Q: The target is the bacterial HTH-type transcriptional regulator SarZ: MERRNQPIGFMVKQINNVFEKDLNEKLRTIGITSSQCAVLDYLFHTSKDEVNQRDVERHLSLKNPTVTGILKRLDEKGFILCVPNAVDKRRKNIYLTEKAYDIQRRMETDRKKMDRNLTRGMKKKEIEALVKGLEKMLYNIAEP

The starting design is a 64-residue minibinder: SEIEEYIKFYRKQIRSIERQIRRLKKEDPDSEEGREILKILEKQLRRLQRRLREEERKLEEENQ

This is the structural model for those sequences.
Amino acid sequence: MERRNQPIGFMVKQINNVFEKDLNEKLRTIGITSSQCAVLDYLFHTSKDEVNQRDVERHLSLKNPTVTGILKRLDEKGFILCVPNAVDKRRKNIYLTEKAYDIQRRMETDRKKMDRNLTRGMKKKEIEALVKGLEKMLYNIAEP
Amino acid sequence: SEIEEYIKFYRKQIRSIERQIRRLKKEDPDSEEGREILKILEKQLRRLQRRLREEERKLEEENQ
């Protein structure tokens, strides 16, 4: 059976399994769910100065009750601070705490380290060519 | 650097909170609810400003 017909796809799957295992271990250690992590990740990377619950709902494509529950859990754990908006007090502005910022920064550093290990021994041009190839592959599978 | 990343984080949060404080003082300065929100925002602002000064001092020490 030849290379399973899609040896590139199999290799991508095996690499992803390693990254998913590492992520799951970190989430278990921190004590947060993947959904909670996704919210923190959004807050960490967003360029917006003011983030409210609707921004989170739109970014993650989640319904209001689901996001309300996630934010409540994150607030209880000290990862976010929710403050009523000054103009529309029915809305809450969401701020990342130093605790959550520290955790997310560390996770970002660890991910960069994993990326360096992944491409260890590859030249810069080889890495650039790999990225372009992956982008093309993503484009190819997104079209029906 | 790591210090500069924390400085950026604190400054971004401070800008957002300062904007909210200004809006609150202009739009709803005297209501009980407005005063409670202001108290929360001012407390957080003071905390962030203290943290920012700490990181700025660290950066100055690195440059000496």
């Amino acid at each position: 059976m030849e290379r399973r017909n899609q040896p590139i796809g199999f290799m991508v799957k095996q690499i992803n399994n390693v990254f998913e295992k590492d992520l799951n271990e970190k989430l278990r250690t921190i004590g947060i769910t993947s959904s909670q992590c996704a919210v923190l990740d959004y807050l960490f990377h967003t360029s917006k100065d003011e983030v409210n619950q609707r921004d989170v709902e739109r970014h993650l494509s989640l319904k209001n009750p689901t996001v309300t529950g996630i934010l409540k859990r994150l607030d209880e754990k000290g990862f976010i601070l929710c403050v009523p908006n000054a103009v529309d007090k029915r809305r809450k502005n969401i701020y990342l705490t130093e605790k959550a910022y520290d955790i997310q920064r560390r996770m970002e550093t660890d991910r960069k380290k994993m990326d360096r290990n992944l491409t260890r021994g590859m030249k810069k041009k080889e890495i650039e060519a790999l990225v372009k190839g992956l982008e093309k592959m993503l484009y190819n599978i997104a079209e029906p | 650097s790591e210090i500069e990343e924390y400085i950026k984080f604190y400054r971004k949060q401070i800008r957002s909170i300062e904007r909210q404080i200004r809006r609150l003082k202009k739009e709803d300065p005297d209501s009980e609810e407005g005063r409670e929100i202001l108290k929360i925002l001012e407390k957080q602002l003071r905390r962030l400003q203290r943290r920012l000064r700490e990181e700025e001092r660290k950066l100055e020490e690195e440059n000496q």

How does it sit on the target?

A: Every structure and outcome here is a computed prediction rather than a measurement. The binder uses two helices. On the first, Y6 and F9 rest against the target helix around Y101, Q13 and I17 lie on the target strand at Y95, and R19 and R23 pair with the acidic target loop containing D49 and E50. The second helix covers target L81, V83 and P84.

Q: What verdict would you give a candidate with Y to F at binder position 6, Q to V at 13 and S to A at 16?

A: Unfavourable; predicted binding goes down sharply. The mutations remove groups that hydrogen bond to the target: Y6 to D102 and R105, Q13 to the L96 backbone, and S16 to Y95. The candidate has no reliable placement, and this result alone cannot apportion blame.

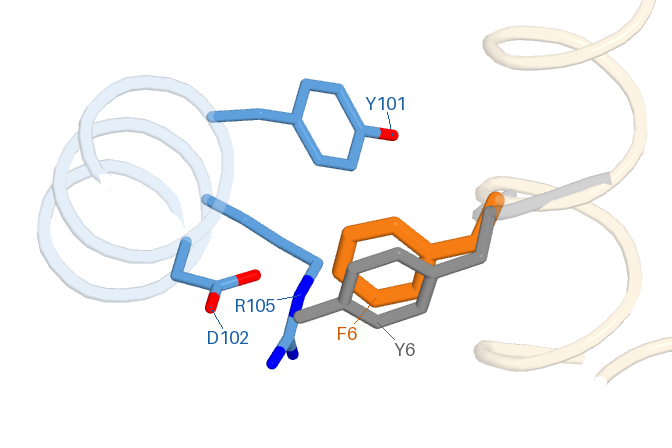
Y to F at position 6, overlaid on the earlier pose, with the old side chain gray, the new one orange and target Y101, D102 and R105 blue. These views use one predicted model apiece and draw its polar contacts as dashes; some don't hold up in repeat predictions, and the text doesn't count them.

Q: Could I to V at position 17 give the binder a tighter hold?

A: No, a far looser hold is predicted. Binder I17 packs against target Y95, and with valine the binder finds no convincing position. Valine is one carbon smaller, so the starting design may depend on that extra reach.

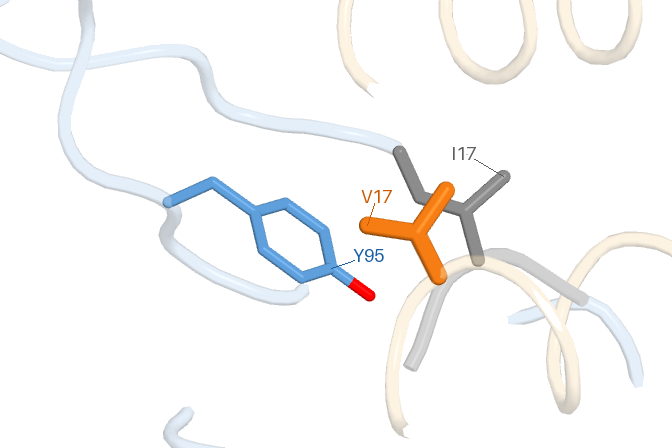
I to V at position 17, beside target Y95.

Q: Give me a call on Y to K at position 10, R to L at 15 and E to W at 33: keep, cut, or indifferent?

A: Cut; modelled binding worsens greatly. Beforehand, binder Y10 rests on target E98, R15 grazes target D49, and E33 lies against target K89. The new arrangement is too uncertain to show which mutation matters.

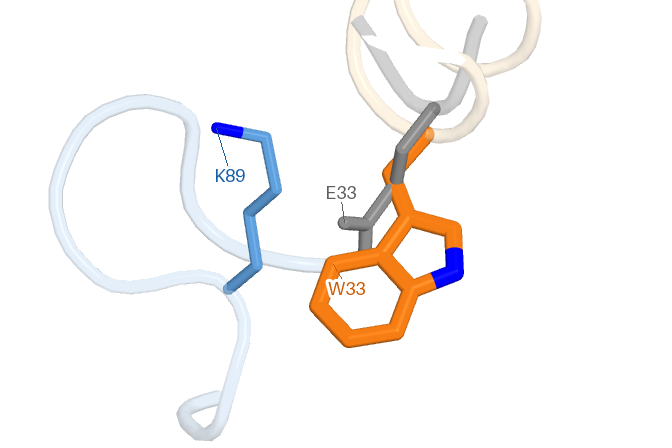
E to W at position 33, overlaid on the earlier pose near target K89.

Q: Describe the change in predicted affinity from L to M at position 41.

A: Predicted affinity falls. On the second helix, methionine keeps leucine's contact with target V83 and reaches target Y95, while binder I37 loses target K89. The contacts don't clearly explain the drop.

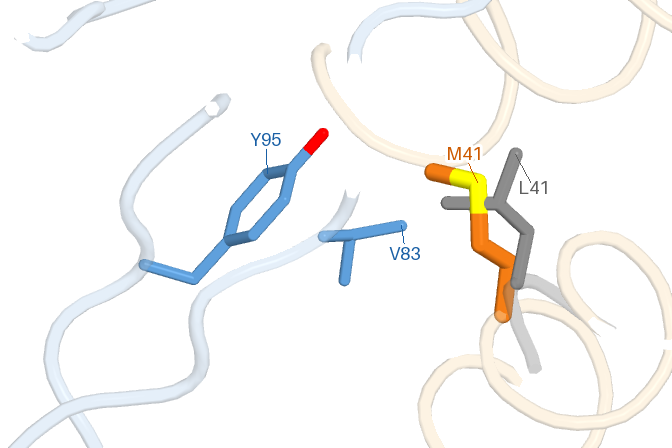
L to M at position 41, with target V83 and Y95.

Q: What impact does Q to V at position 13 have by itself?

A: Computed binding strength decreases steeply, and no dependable pose remains. Binder Q13 lies on target Y95 and hydrogen bonds to the target's L96 backbone. Valine's side chain cannot make that bond and suits helices poorly, either of which could explain the loss.

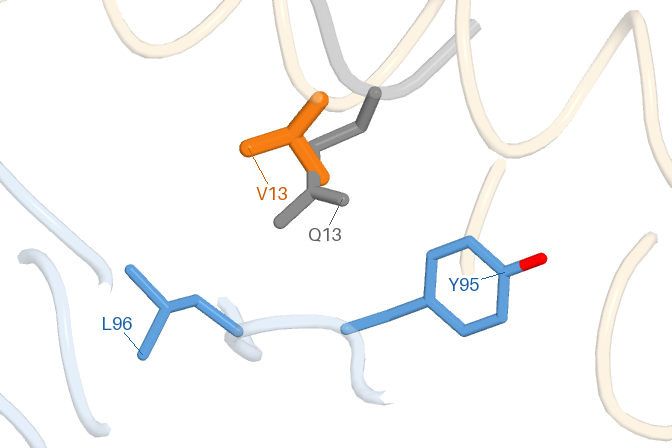
Q to V at position 13, with target Y95 and L96.

Q: What is your verdict on F to H at position 9?

A: Favourable; predicted binding goes up. Phenylalanine packs against target L96, E98 and Y101. Histidine sits against target F44 and Y101, hydrogen bonding to Y101 and to the F44 backbone, which suggests this spot suits a ring with polar atoms. Elsewhere, binder L41 gains contact with target Y95, and binder R47 loses its salt bridge to target E98. This becomes the best design so far, and H9 carries forward.

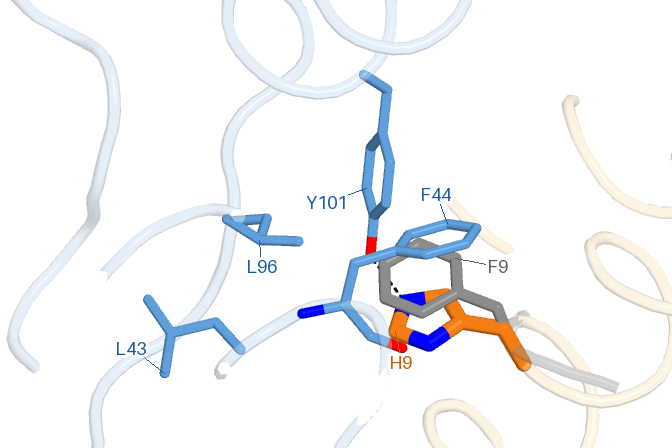
F to H at position 9, with the old binder overlaid on the new pose, among target L43, F44, L96 and Y101.

Q: Could H to M at position 9, Q to K at 20 and E to Q at 55 tighten the hold?

A: No, the modelled hold is much looser, and the binder shifts. Methionine gives up histidine's hydrogen bonds, and Q55 loses the salt bridge to target R105. K20 trades hydrogen bonds with target E50 and A86 for a salt bridge to E50 and packing on target V83. The lost bonds may outweigh that gain.

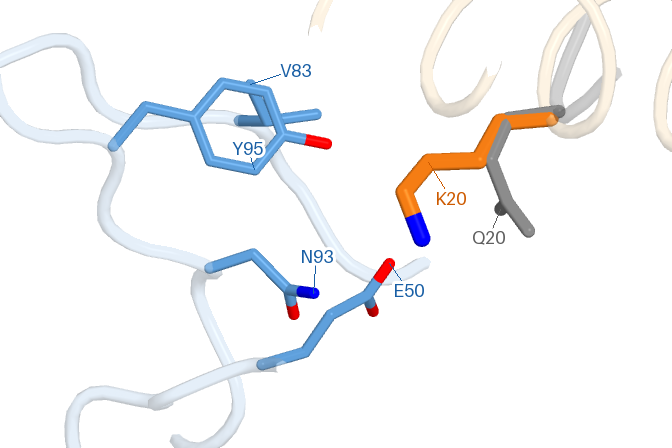
Q to K at position 20, with the old binder overlaid on the new pose, near target E50, V83, N93 and Y95.

Q: Keep, cut, or indifferent: E to I at position 2, Q to R at 20 and L to Y at 48?

A: Cut; expected binding is far worse, and the binder cannot be placed with confidence. In the best design so far, E2 pairs with target K112, Q20 bonds to target E50 and A86, and L48 meets target Y101. Larger residues at 20 and 48 might crowd the interface.

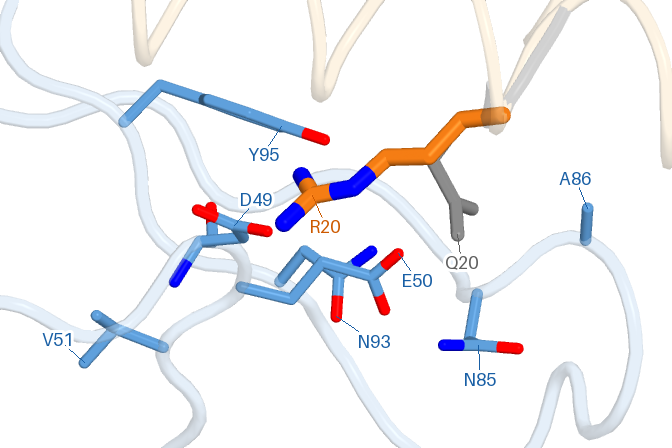
Q to R at position 20, overlaid on the earlier pose near target E50, A86, N93 and Y95.

Q: How does predicted affinity change with E to I at position 2, E to Q at 5 and I to V at 17?

A: Predicted affinity holds steady, so none is retained. I2 loses the salt bridge to target K112, Q5 keeps the contacts with target F44 and H45, and V17 still reaches target Y95. Valine's earlier cost apparently depends on context, perhaps being offset here by H9 or the accompanying mutations.

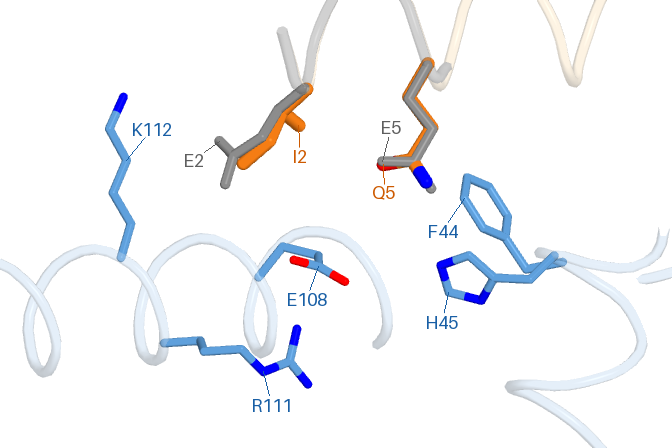
E to I at position 2 and E to Q at 5, with target F44, H45, E108 and K112.

Q: Identify the impact of K to R at position 12, Q to H at 20 and R to V at 47.

A: Predicted binding strength increases. R12 keeps the hydrogen bond to the target's T46 backbone and adds one to the S47 backbone. H20 leaves target E50 and A86 to pack against target V83 and N93, bonding to N93, Y95 and the P84 backbone. V47 touches target E98, as arginine does. The richer hydrogen bonding plausibly helps, though no mutation is isolated. All three join H9 in the best design so far.

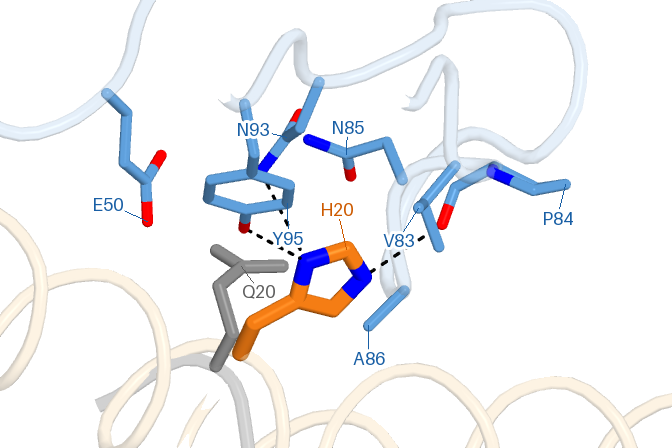
Q to H at position 20, with target E50, V83, P84, A86, N93 and Y95.

Q: What verdict goes to E to D at position 5, S to A at 16 and R to E at 51?

A: Unfavourable; computed binding goes down. Binder R51 forms salt bridges with target E98 and D102, whereas glutamate puts a like charge beside E98, probably repelling it. A16 also loses serine's bond to the target's D49 backbone, D5 loses a faint touch on target H45, and H9 lets go of the target's F44 backbone.

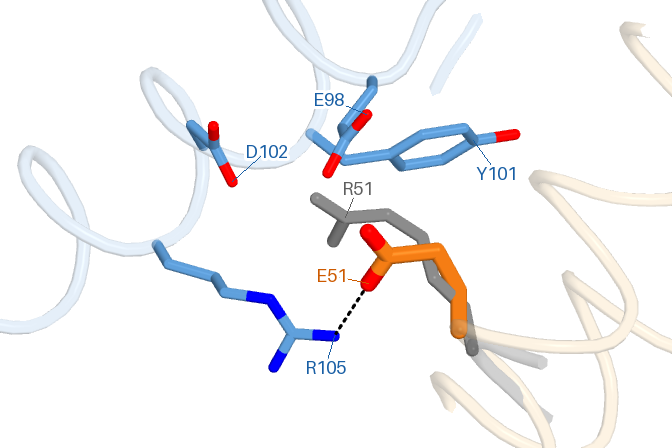
R to E at position 51, with target E98, Y101, D102 and R105.

Q: Could E to L at position 27 give a tighter hold?

A: No, the predicted hold stays similar. Glutamate only brushes target A86, and leucine rests on target V87. Added packing at this edge seems to offer little, and E27 stays.

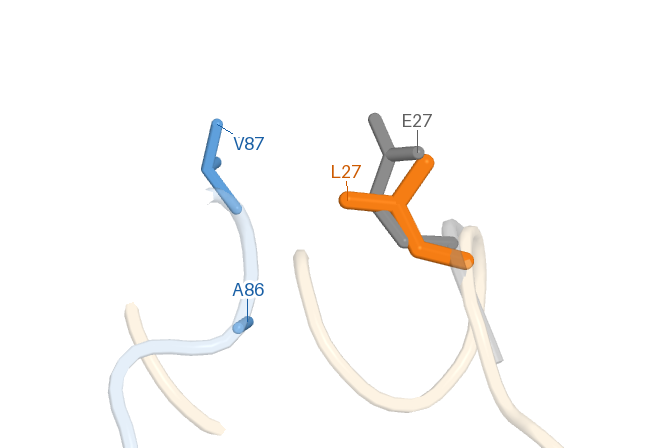
E to L at position 27, with target A86 and V87.

Q: What is your call on R to E at position 23, I to L at 37 and L to F at 41?

A: Cut; predicted binding worsens severely. Reversing the charge at 23 removes a salt bridge to target E50. L37 and F41 keep their predecessors' partners, but binder H20 loses target V83 and P84, and binder R19 loses target D49. Either the reversed charge or the bulkier ring could be unsettling those neighbours.

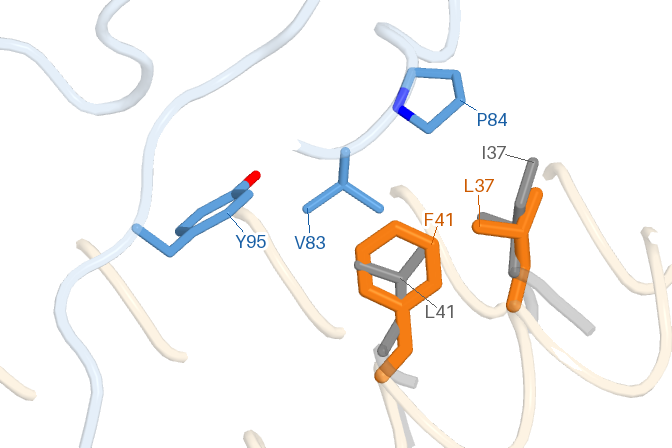
L to F at position 41 and I to L at 37, with target V83, P84 and Y95.

Q: Describe the change from L to M at position 24, L to F at 41 and K to Q at 58.

A: Predicted affinity falls a long way, leaving no trustworthy pose. Originally L24 skims target A86, K58 sits near the like charge of target R105, and L41 packs against target V83 and Y95. Every candidate that replaces L41 fares worse, which casts suspicion on phenylalanine without isolating it.

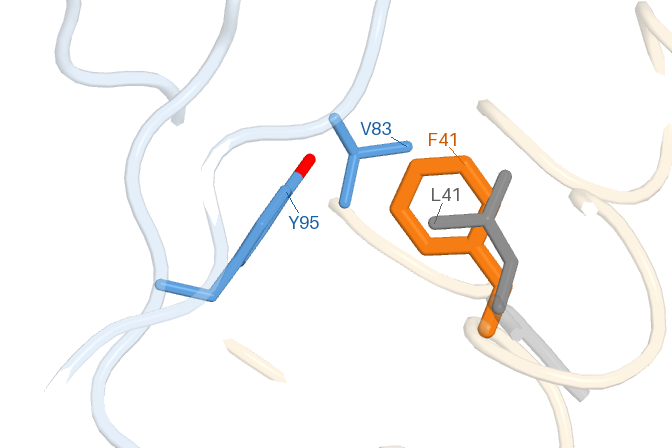
L to F at position 41, with target V83 and Y95.

Q: What impact do E to L at position 2, E to A at 27 and L to V at 48 have?

A: Modelled binding strength is essentially unaffected, and none carries forward. L2 gives up both the attraction to target K112 and the like charge beside target E108, which may cancel out. A27 still grazes target A86, while V48 has only slight contact with target Y101, so leucine's fuller packing there looks dispensable.

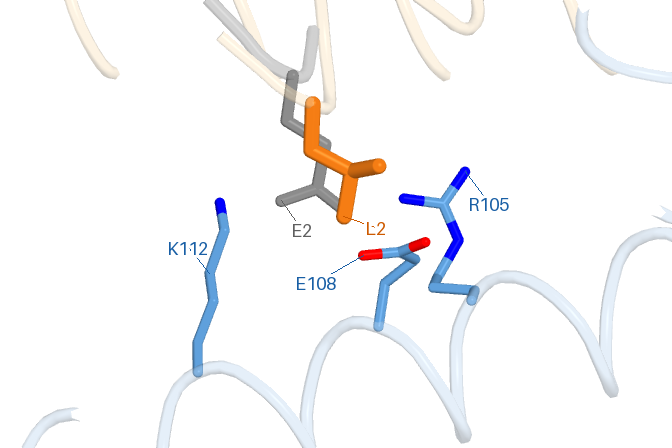
E to L at position 2, with target R105, E108 and K112.

Q: What verdict would you give E to D at position 2?

A: Neutral; predicted binding is flat. The shorter acid still pairs with target K112 and still sits near target E108, so the balance of charges is similar. E2 stays.

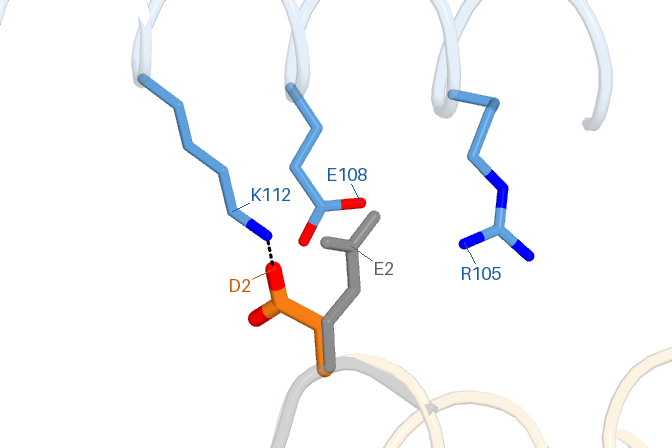
E to D at position 2, with target R105, E108 and K112.

Q: Could Y to D at position 10, R to Y at 23 and Q to Y at 44 strengthen the hold?

A: No, a much looser hold is expected, with no clear docking position. The candidate replaces the ring lying on target Y101, the charge paired with target E50, and the amide bonded to the target's L96 backbone. Any of these losses could contribute.

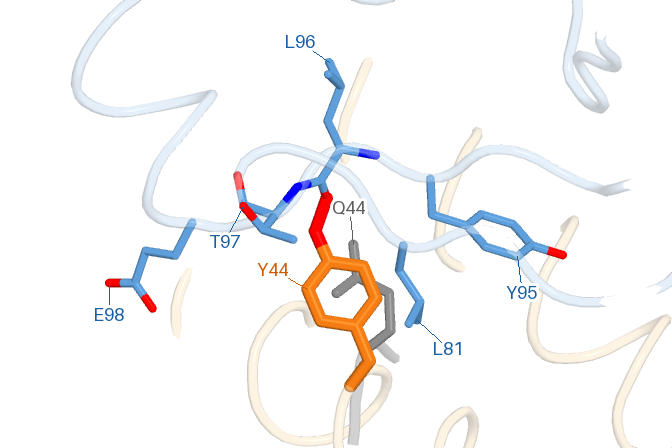
Q to Y at position 44, with target L81, Y95, L96 and E98.

Q: Give me a call on D to S at position 28, E to R at 33 and R to Y at 51.

A: Cut; computed binding worsens. Binder D28, in the connecting loop, and E33 each form a salt bridge with target K89, and neither replacement does. Y51 still packs against target E98 and Y101 but offers only a hydrogen bond to target D102 in place of arginine's salt bridges. Lost charge pairing is the likely cause.

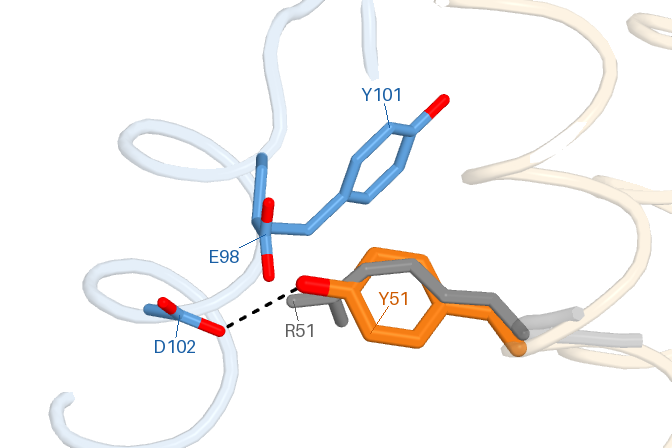
R to Y at position 51, with target E98, Y101 and D102.

Q: Which design comes out best overall?

A: The one with F to H at position 9, K to R at 12, Q to H at 20 and R to V at 47, which is predicted to bind far better than the start.

Its sequence is: SEIEEYIKHYRRQIRSIERHIRRLKKEDPDSEEGREILKILEKQLRVLQRRLREEERKLEEENQ

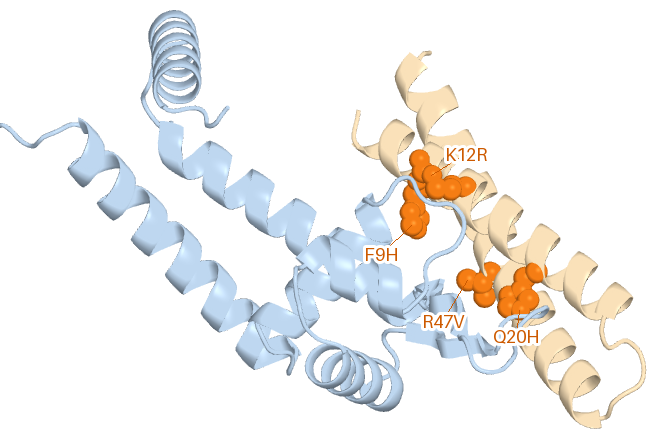
The whole final complex, with the target pale blue, the binder pale orange and the side chains that differ from the start as orange spheres.

Q: What does this target want from a binder?

A: The predictions favour polar rings that both pack and hydrogen bond: histidine at binder position 9 against target F44 and Y101 and, less certainly, at 20 against target V83, N93 and Y95. Nearby, they favour leucine at 41 over methionine or phenylalanine, with isoleucine the safer choice at 17.

They also favour matching the target's charges. Binder arginines at 12, 19 and 23 line the target loop from T46 to E50, arginine at 51 meets target E98 and D102, and acids at 28 and 33 meet target K89, though this evidence comes from grouped mutations. Positions 2 and 27 tolerate change. The things to avoid are acids facing the target's acidic patches, extra bulk at 41, and removing hydrogen bonds to the target's backbone, as valine at 13 does in the starting design.